The binder, an antibody Fv, covered a stretch of β-strands and adjoining loops on an adhesin from Bacillales. Hydrophobic side chains lay along the strands, with charged residues on the loops and a helix nearby.

Target sequence: MQITGQAKQQLEELFKQNHASGVRVAFAGMGCCSPKIGLSLDEPEEDDVIDVVNGIRVAIENRVVPQTVQVTLDYQTTPTESGFVLRGSSSCC

Starting binder: VH: QVQLVQSGAEVKKPGASVKVSCKAFGYTFTVYGMHWVRQAPGQGLEWVGWIRPFNGDTNYAQKFQGRVTMTRDTSISTAYMELSRLRSDDTAVYYCARGSFSGLRLDIWGQGTMVTVSS VL: DIQMTQSPSSVSASVGDRVTIACRASESVEKYLNWYQQRPGKAPQLLIYAASKLESGVPSRFSGSGSGTDFTLTINSLQPEDFATYYCQQRYGELATFGGGTKLEIK

Structure prediction before any mutation:
């Protein structure tokens, strides 16, 4: 899993606003062929895989570790909207 | 404080549409999913669908496909649910609820919006 | 769709009693099951998530257990504020579905 510099900057602002110290990547329901993943500011759970990516603590729910291998957390800014995006996992739907 | 504030009660005739708003306060709107859940008088909770505010992706319960549209305006931290071709059995309280991280749990709920459909 | 069946549909109990409410899924939802409390005229409130984890600020007399298809919510030593309707919800499938609810009434 990778985190871009843009995402890191936005995460650091979120941590300040929410008194958080990292992100958690977790199961977000079943997709058509694989588990979906999503992002939160929740504290790590007991069985999480803990990593530090670009200086950000990342807790990964064990259930979804395979889905995170080639994923990049980015922050997308368009003329009309901005937000976090997870890029790079395969999608069969 | 984390809070969801919904638009006021609506009275509609069959065949009309209704659009309910849900404004988020006290958290970063684009990080969390937004769900819509309804409850007919004296009945249980029924999931309508959800939207990811940062990109507008939606997923609707089968029975609402083709009649519901969920949108958001990230500049004012507001989610919307529009239900068209209303019928009397759409009479319900409509709740928005924050999906605490990817919708695994609905941890913050709006106060509800009563939508009454009567001829 | 994953169907959620709650039992009983209603239960009468007294302050101080222990009550157990059951929820059954039509197929495995692993541990991705939540419990909500709804007091009359109020929005639902989250009690339990991931089958057994207590949401912050929820009294410890509430507990959840189970995995796969069979789940229980237990309330130890009922208090007057616990008389409400309780819903389970699965968050495993693409669609989030609720159980039909269990109304807990004062005896």
């Amino acid at each position: 899993m990778q985190i871009t510099g843009q995402a890191k900057q936005q995460l650091e602002e979120l941590f300040k606003q929410n008194h958080a110290s990292g992100v958690r990547v977790a199961f977000a329901g079943m997709g058509c062929c694989s588990p979906k993943i999503g992002l939160s500011l929740d504290e790590p759970e007991e069985d999480d895989v803990i990593d530090v990516v670009n200086g950000i603590r990342v807790a990964i729910e064990n259930r979804v570790v395979p889905q995170t291998v080639q994923v990049t957390l980015d922050y997308q800014t368009t003329p009309t909207e901005s937000g976090f995006v997870l890029r790079g996992s395969s999608s069969c739907c | 404080q984390v809070q969801l504030v919904q638009s006021g009660a609506e009275v509609k005739k069959p065949g009309a549409s209704v659009k309910v708003s849900c404004k988020a306060f006290g958290y970063t709107f684009t990080v969390y999913g937004m769900h819509w859940v309804r409850q007919a008088p004296g009945q249980g909770l029924e999931w309508v669908g959800w939207i990811r505010p940062f990109n507008g992706d939606t997923n609707y319960a089968q029975k609402f496909q083709g009649r519901v549209t969920m949108t958001r305006d990230t500049s004012i931290s507001t989610a919307y649910m529009e239900l068209s071709r209303l019928r009397s059995d759409d009479t319900a309280v409509y709740y928005c609820a924050r999906g605490s991280f990817s919708g695994l749990r609905l941890d913050i709920w709006g106060q509800g919006t009563m939508v009454t459909v009567s001829s | 769709d994953i169907q959620m069946t709650q039992s009983p549909s209603s239960v009468s109990a007294s302050v101080g009693d222990r009550v157990t409410i059951a929820c059954r899924a039509s197929e495995s939802v692993e541990k991705y099951l939540n419990w909500y409390q709804q007091r009359p005229g109020k929005a639902p409130q989250l009690l339990i998530y991931a089958a057994s984890k207590l949401e912050s600020g929820v009294p410890s007399r509430f507990s959840g257990s189970g995995s796969g298809t069979d789940f229980t919510l237990t309330i130890n030593s009922l208090q007057p504020e616990d008389f409400a309707t309780y819903y389970c919800q699965q968050r495993y499938g693409e669609l989030a579905t609720f159980g039909g609810g269990t109304k807990l009434e004062i005896k």

At the outset, heavy CDR3 lay against target F27, A28, G38 and L39, heavy CDR1 and CDR2 gathered around F84, and the light chain reached F27, M30, E45, E61 and R63. Binder residues are labelled heavy or light, all others belong to the target, and numbering is sequential along each chain. Every structure and binding effect described here was computed, and none was measured.

## Variant 1

With heavy T30Q/S100Y and light Y32R, the Fv was predicted to bind much more weakly than the starting design, which remained the baseline. Light Y32 had rested against F27, E61 and R63 and hydrogen-bonded to E61, whereas both heavy residues had only grazed the target. The variant could not be placed reliably, so loss of the aromatic ring was only a plausible cause.

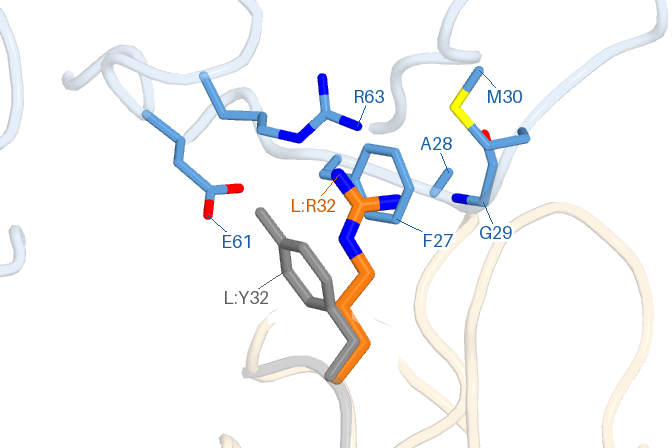
Light Y32R laid onto the earlier pose, with the old side chain gray, the new one orange and target residues, including F27, E61 and R63, blue. Here and below, any dashes link polar atoms that lie close in one sampled model; a bond that most other predictions lack is treated as absent in the text.

## Variant 2

Heavy R105K left predicted binding about the same and was not adopted. The CDR3 arginine had formed a salt bridge with D42, while lysine found no lasting partner. Light E94 gained contact with G31, so either the bridge contributed little or its loss was offset.

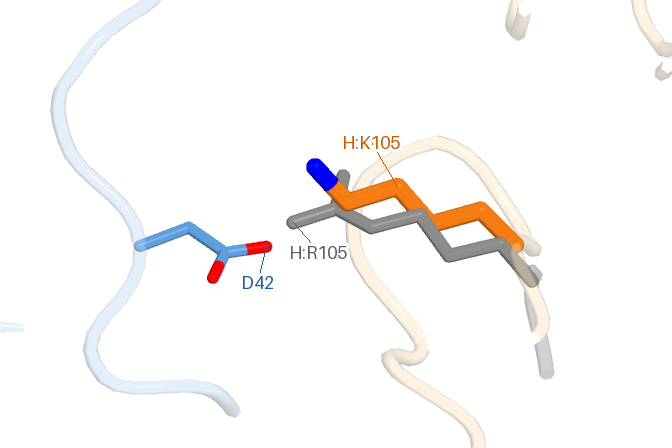
Heavy R105K beside target D42.

## Variant 3

The heavy F101N variant was predicted to bind more tightly and became the baseline. In CDR3, phenylalanine had pressed against G38 and L39, whereas the smaller, polar asparagine merely brushed A26 and F27. The contacts did not explain the gain, although the ring may have fitted awkwardly.

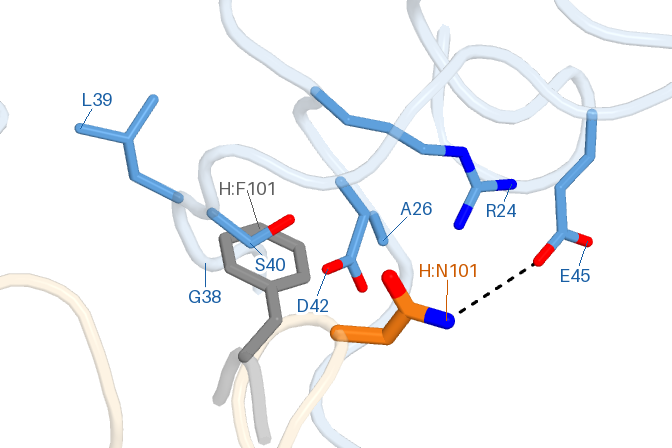
Heavy F101N near target A26, G38, L39 and S40.

## Variant 4

Heavy F54G/N101L/S102D produced a new baseline, predicted to bind more tightly still. All three positions had made only glancing contact. In a shifted pose, heavy G54 in CDR2 formed a main-chain hydrogen bond with S82, heavy L101 lay along L39, S40 and L41, and heavy D102 met S40 and bonded backbone to backbone with L39, despite the like charge of nearby D42.

Light K31 gained a salt bridge to E45, while heavy T28 left L14 and N18, and heavy S100 lost a hydrogen bond to D42. Closer pairing with the strands probably outweighed these losses, but no single substitution could be credited.

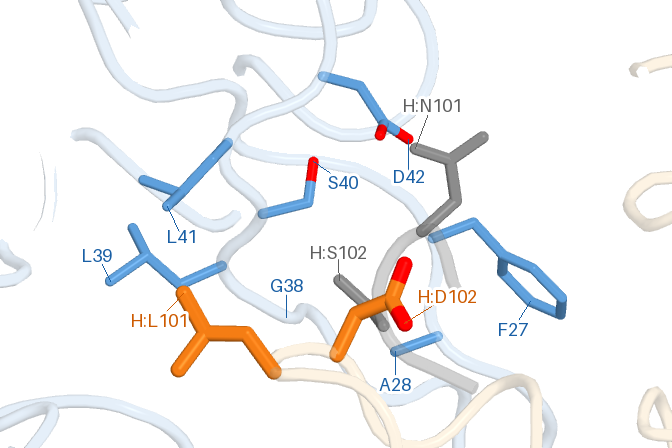
Heavy N101L/S102D with target L39, S40, L41 and D42.

## Variant 5

Light Y92L was rejected, as the variant was predicted to bind much more weakly. The CDR3 tyrosine had contacted F27 and M30 and shared a backbone hydrogen bond with M30. Leucine kept only F27, and light E94 came away from G31 and C32. The broad ring apparently helped seat the whole loop.

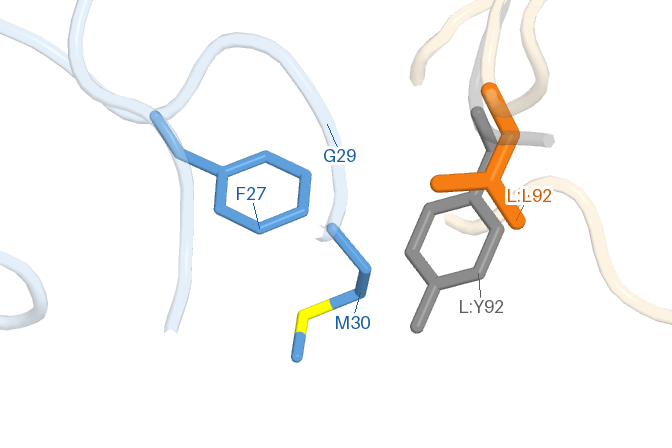
Light Y92L with target F27, G29 and M30.

## Variant 6

Carrying heavy G54Y, the binder was predicted to bind far more weakly than the baseline. Tyrosine covered S82, G83 and V85, but glycine's backbone bond to S82 disappeared, as did the heavy N55 contact with E81 and the heavy R105 salt bridge. Close approach of the main chain seemed worth more here than added packing.

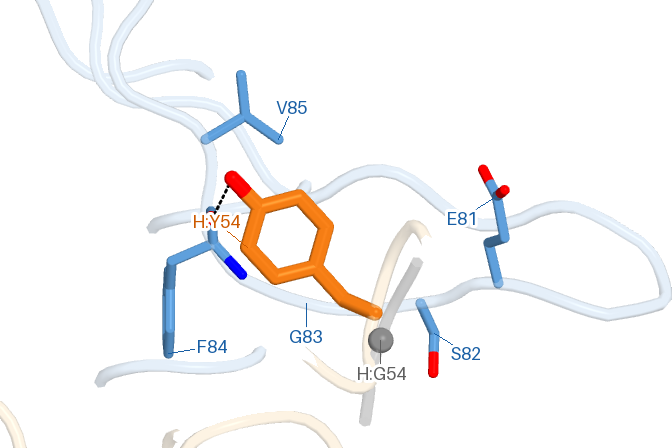
Heavy G54Y alongside target residues E81 to V85.

## Variant 7

The heavy G54Y/L101P/D102L variant was predicted to bind much more weakly and had no dependable pose. It altered both residues that paired with the target backbone, along with the leucine lying on L39 to L41. The tyrosine had already been costly alone, and the shares of the other two could not be separated here.

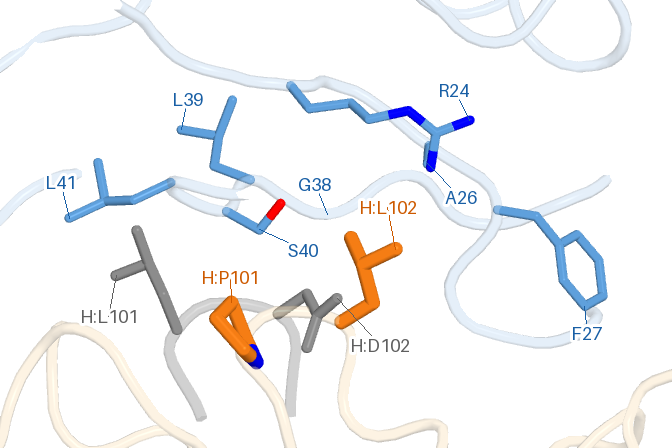
Heavy L101P/D102L near target G38, L39, S40 and L41.

## Variant 8

Heavy T30Q/D102M with light G93L gave a variant predicted to bind far more weakly. Methionine reached G38, L39, F84 and L86 but lacked the aspartate's backbone bond to L39. Heavy Q30 stayed on S82 and added a hydrogen bond to Y75. Light L93 lost the glycine's faint contact with M30, and light E94 left G31 and C32. Disturbance of either CDR3 could have outweighed the new contacts.

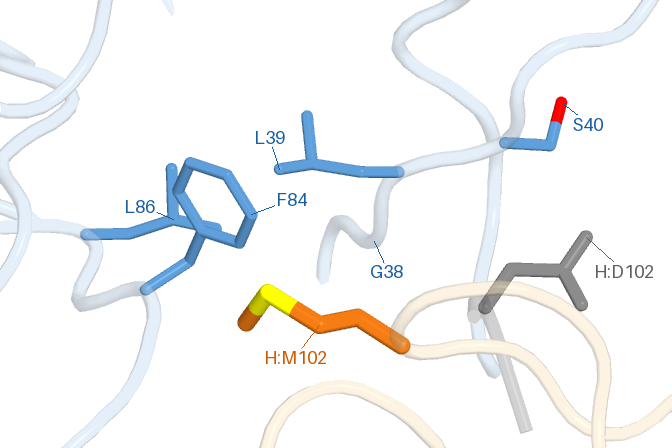
Heavy D102M among target G38, L39, S40, F84 and L86.

## Variant 9

With heavy D102L alone, the Fv was predicted to bind much more weakly. Leucine lay against G38 and L39, and light Y32 regained E61 and R63, but the backbone bond to L39 and the contact with S40 were gone. Removing the like charge near D42 apparently did not repay that loss.

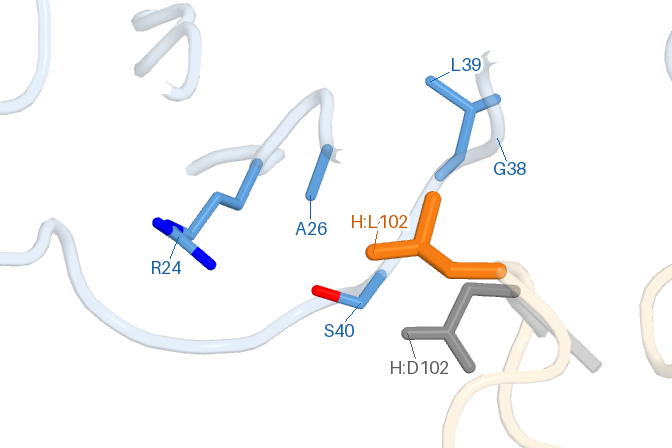
Heavy D102L beside target G38, L39 and S40.

## Variant 10

Combining heavy D102I/R105K with light Y32H yielded a binder predicted to bind far more weakly. The pose moved, leaving isoleucine against D42 and unpaired with L39. Histidine still touched F27, but the salt bridges from heavy R105 to D42 and light K31 to E45 were lost. Since the lysine had been neutral in an earlier background, suspicion fell mainly on the other substitutions.

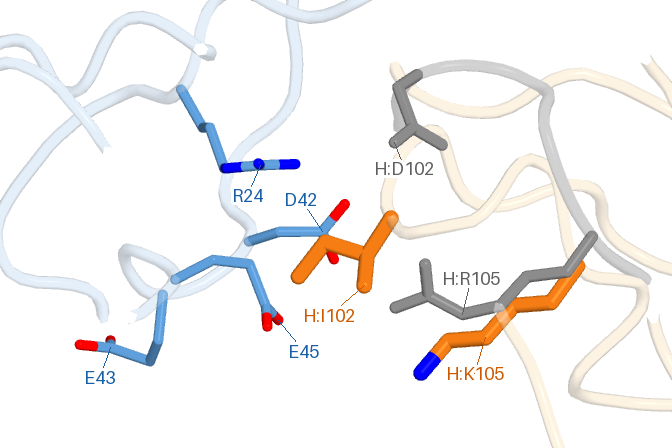
Heavy D102I/R105K near target R24, D42, E43 and E45, with the old binder laid onto the new pose.

## Variant 11

Heavy L101P by itself left the Fv predicted to bind much more weakly, with no trustworthy placement. Proline could hardly match leucine's reach along L39, S40 and L41. It also restricts the backbone and lacks an amide hydrogen, so it may have distorted the loop beside the bond from heavy D102 to L39.

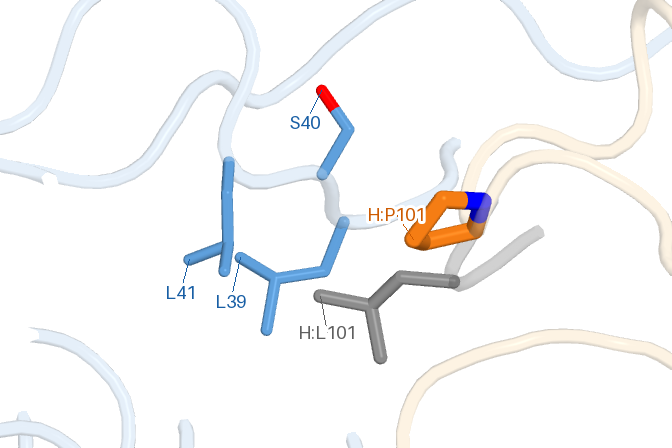
Heavy L101P with target L39, S40 and L41.

## Variant 12

The variant bearing heavy G54Y/D102N and light A96W was predicted to bind far more weakly. Asparagine preserved the backbone bond to L39, and light position 96 had no steady contact before or after. Tyrosine spread over S82 to V85 and hydrogen-bonded to the F84 backbone, but the main-chain bond to S82 was again lost. This resembled variant 6, although the other substitutions may have contributed.

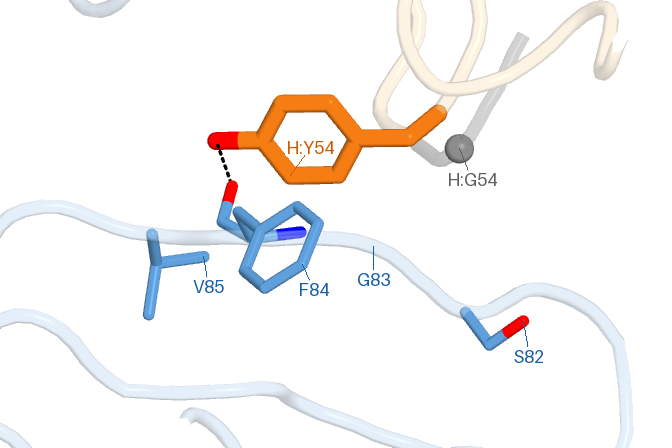
Heavy G54Y with target S82, G83, F84 and V85.

## Variant 13

After heavy L104W, the binder was predicted to bind much more weakly. The CDR3 leucine had rested on A28, and tryptophan kept that contact while adding a hydrogen bond to the A28 backbone. Apart from light E94 leaving C32, the contacts offered little explanation. The indole may simply have been too bulky.

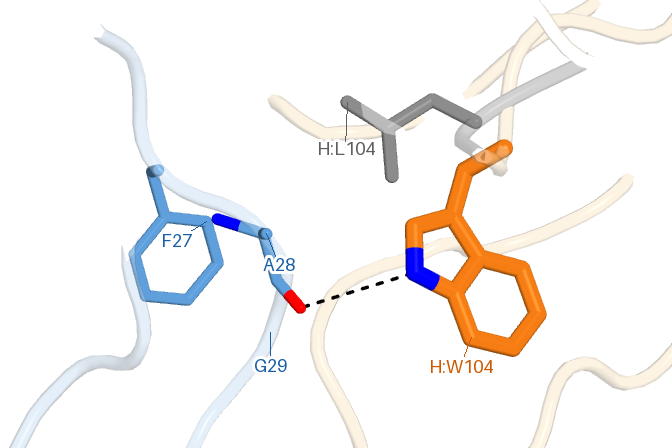
Heavy L104W next to target F27, A28 and G29.

## Variant 14

Heavy L101D/R105Q with light R91H made a variant that was predicted to bind far more weakly and could not be positioned with confidence. It put a charge where leucine had covered L39 to L41, removed the arginine paired with D42, and changed a residue that had skimmed G29. The cost of burying a carboxylate was one possible cause, though it was not tested alone.

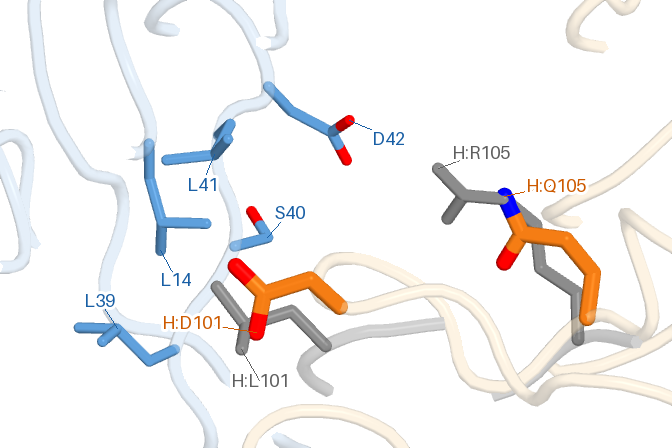
Heavy L101D/R105Q laid onto the earlier pose, near target L39, S40, L41 and D42.

## Variant 15

With heavy D102N, the Fv was predicted to bind more weakly, a smaller setback than with leucine. The pose shifted, and asparagine hydrogen-bonded to R24, E45 and the E43 backbone instead of L39. Heavy G54 lost its bond to S82, and heavy V31 left F84. Because the two side chains are nearly identical in shape, the aspartate's charge may have helped select the baseline pose.

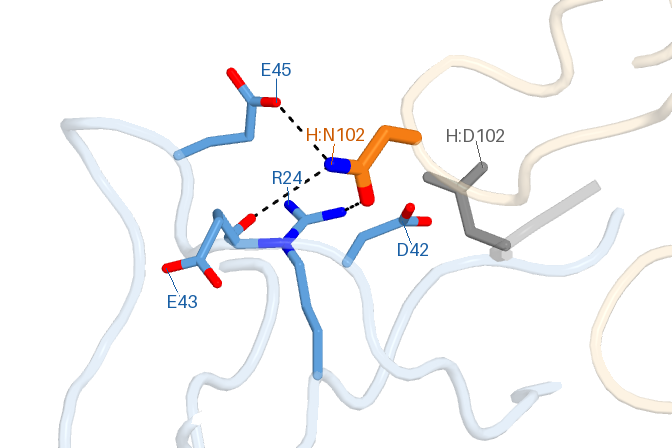
Heavy D102N with target R24, D42, E43 and E45, the old binder laid onto the new pose.

## Variant 16

The combination of heavy Y32F/G54Y and light Y92L was predicted to bind much more weakly, and no reliable pose emerged. Heavy Y32 in CDR1 had only brushed L14 and N18. The other two substitutions had each been damaging alone, so the effect of removing its hydroxyl remained unknown.

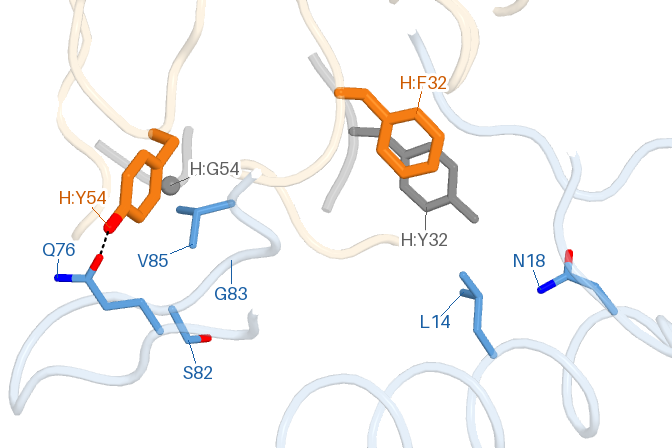
Heavy Y32F/G54Y near target L14, N18, S82 and G83.

## Variant 17

Heavy D102Y gave an Fv predicted to bind far more weakly. In an altered pose, tyrosine settled on A28 and G38 without the backbone bond to L39. Heavy L101 slipped off L41, and light K31 lost its bridge to E45, suggesting that the ring was accommodated at the expense of other contacts.

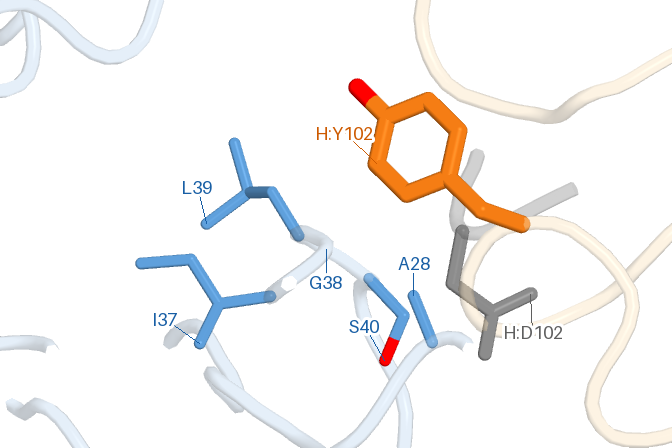
Heavy D102Y among target A28, G38, L39 and S40.

## Variant 18

The light Y32H variant was predicted to bind more weakly, and the baseline stood. Histidine contacted F27 as the CDR1 tyrosine had, but neighbouring light K31 lost its salt bridge to E45 and light E94 left G31. The smaller, more polar ring may have supported the light-chain loops less well.

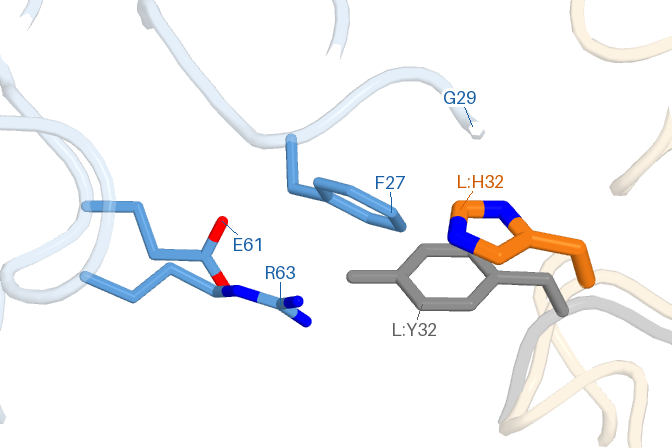
Light Y32H with target F27, G29, E61 and R63.

## What the target favored

The best design was variant 4, carrying heavy F54G/F101L/S102D relative to the start. It was predicted to bind much more tightly than the starting Fv, with moderate confidence in the modelled interface.

Final binder: VH: QVQLVQSGAEVKKPGASVKVSCKAFGYTFTVYGMHWVRQAPGQGLEWVGWIRPGNGDTNYAQKFQGRVTMTRDTSISTAYMELSRLRSDDTAVYYCARGSLDGLRLDIWGQGTMVTVSS VL: DIQMTQSPSSVSASVGDRVTIACRASESVEKYLNWYQQRPGKAPQLLIYAASKLESGVPSRFSGSGSGTDFTLTINSLQPEDFATYYCQQRYGELATFGGGTKLEIK

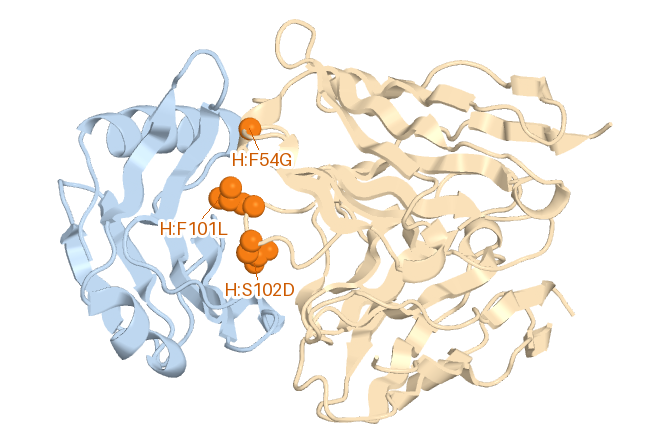
The final complex, with the target pale blue, the binder pale orange and the side chains that differ from the start as orange spheres.

The predictions favored a binder whose main chain paired with the target at S82, L39 and M30, through heavy G54, heavy D102 and light Y92 respectively. Glycine was preferred to tyrosine at the first position, aspartate to asparagine, leucine or tyrosine at the second, and tyrosine to leucine at the third. They also favored medium-sized aliphatic side chains, with heavy L101 along L39 to L41 and heavy L104 on A28, and a tyrosine at light 32 against F27. Salt bridges to D42, E45 and R63 completed the site, although the one to D42 had appeared dispensable in the starting design.

The substitutions to avoid were proline at heavy 101, large rings at heavy 54 and 104, hydrophobic residues at heavy 102, and smaller replacements for the two light-chain tyrosines. On this surface, added side-chain contacts did not make up in predicted binding for lost backbone pairing.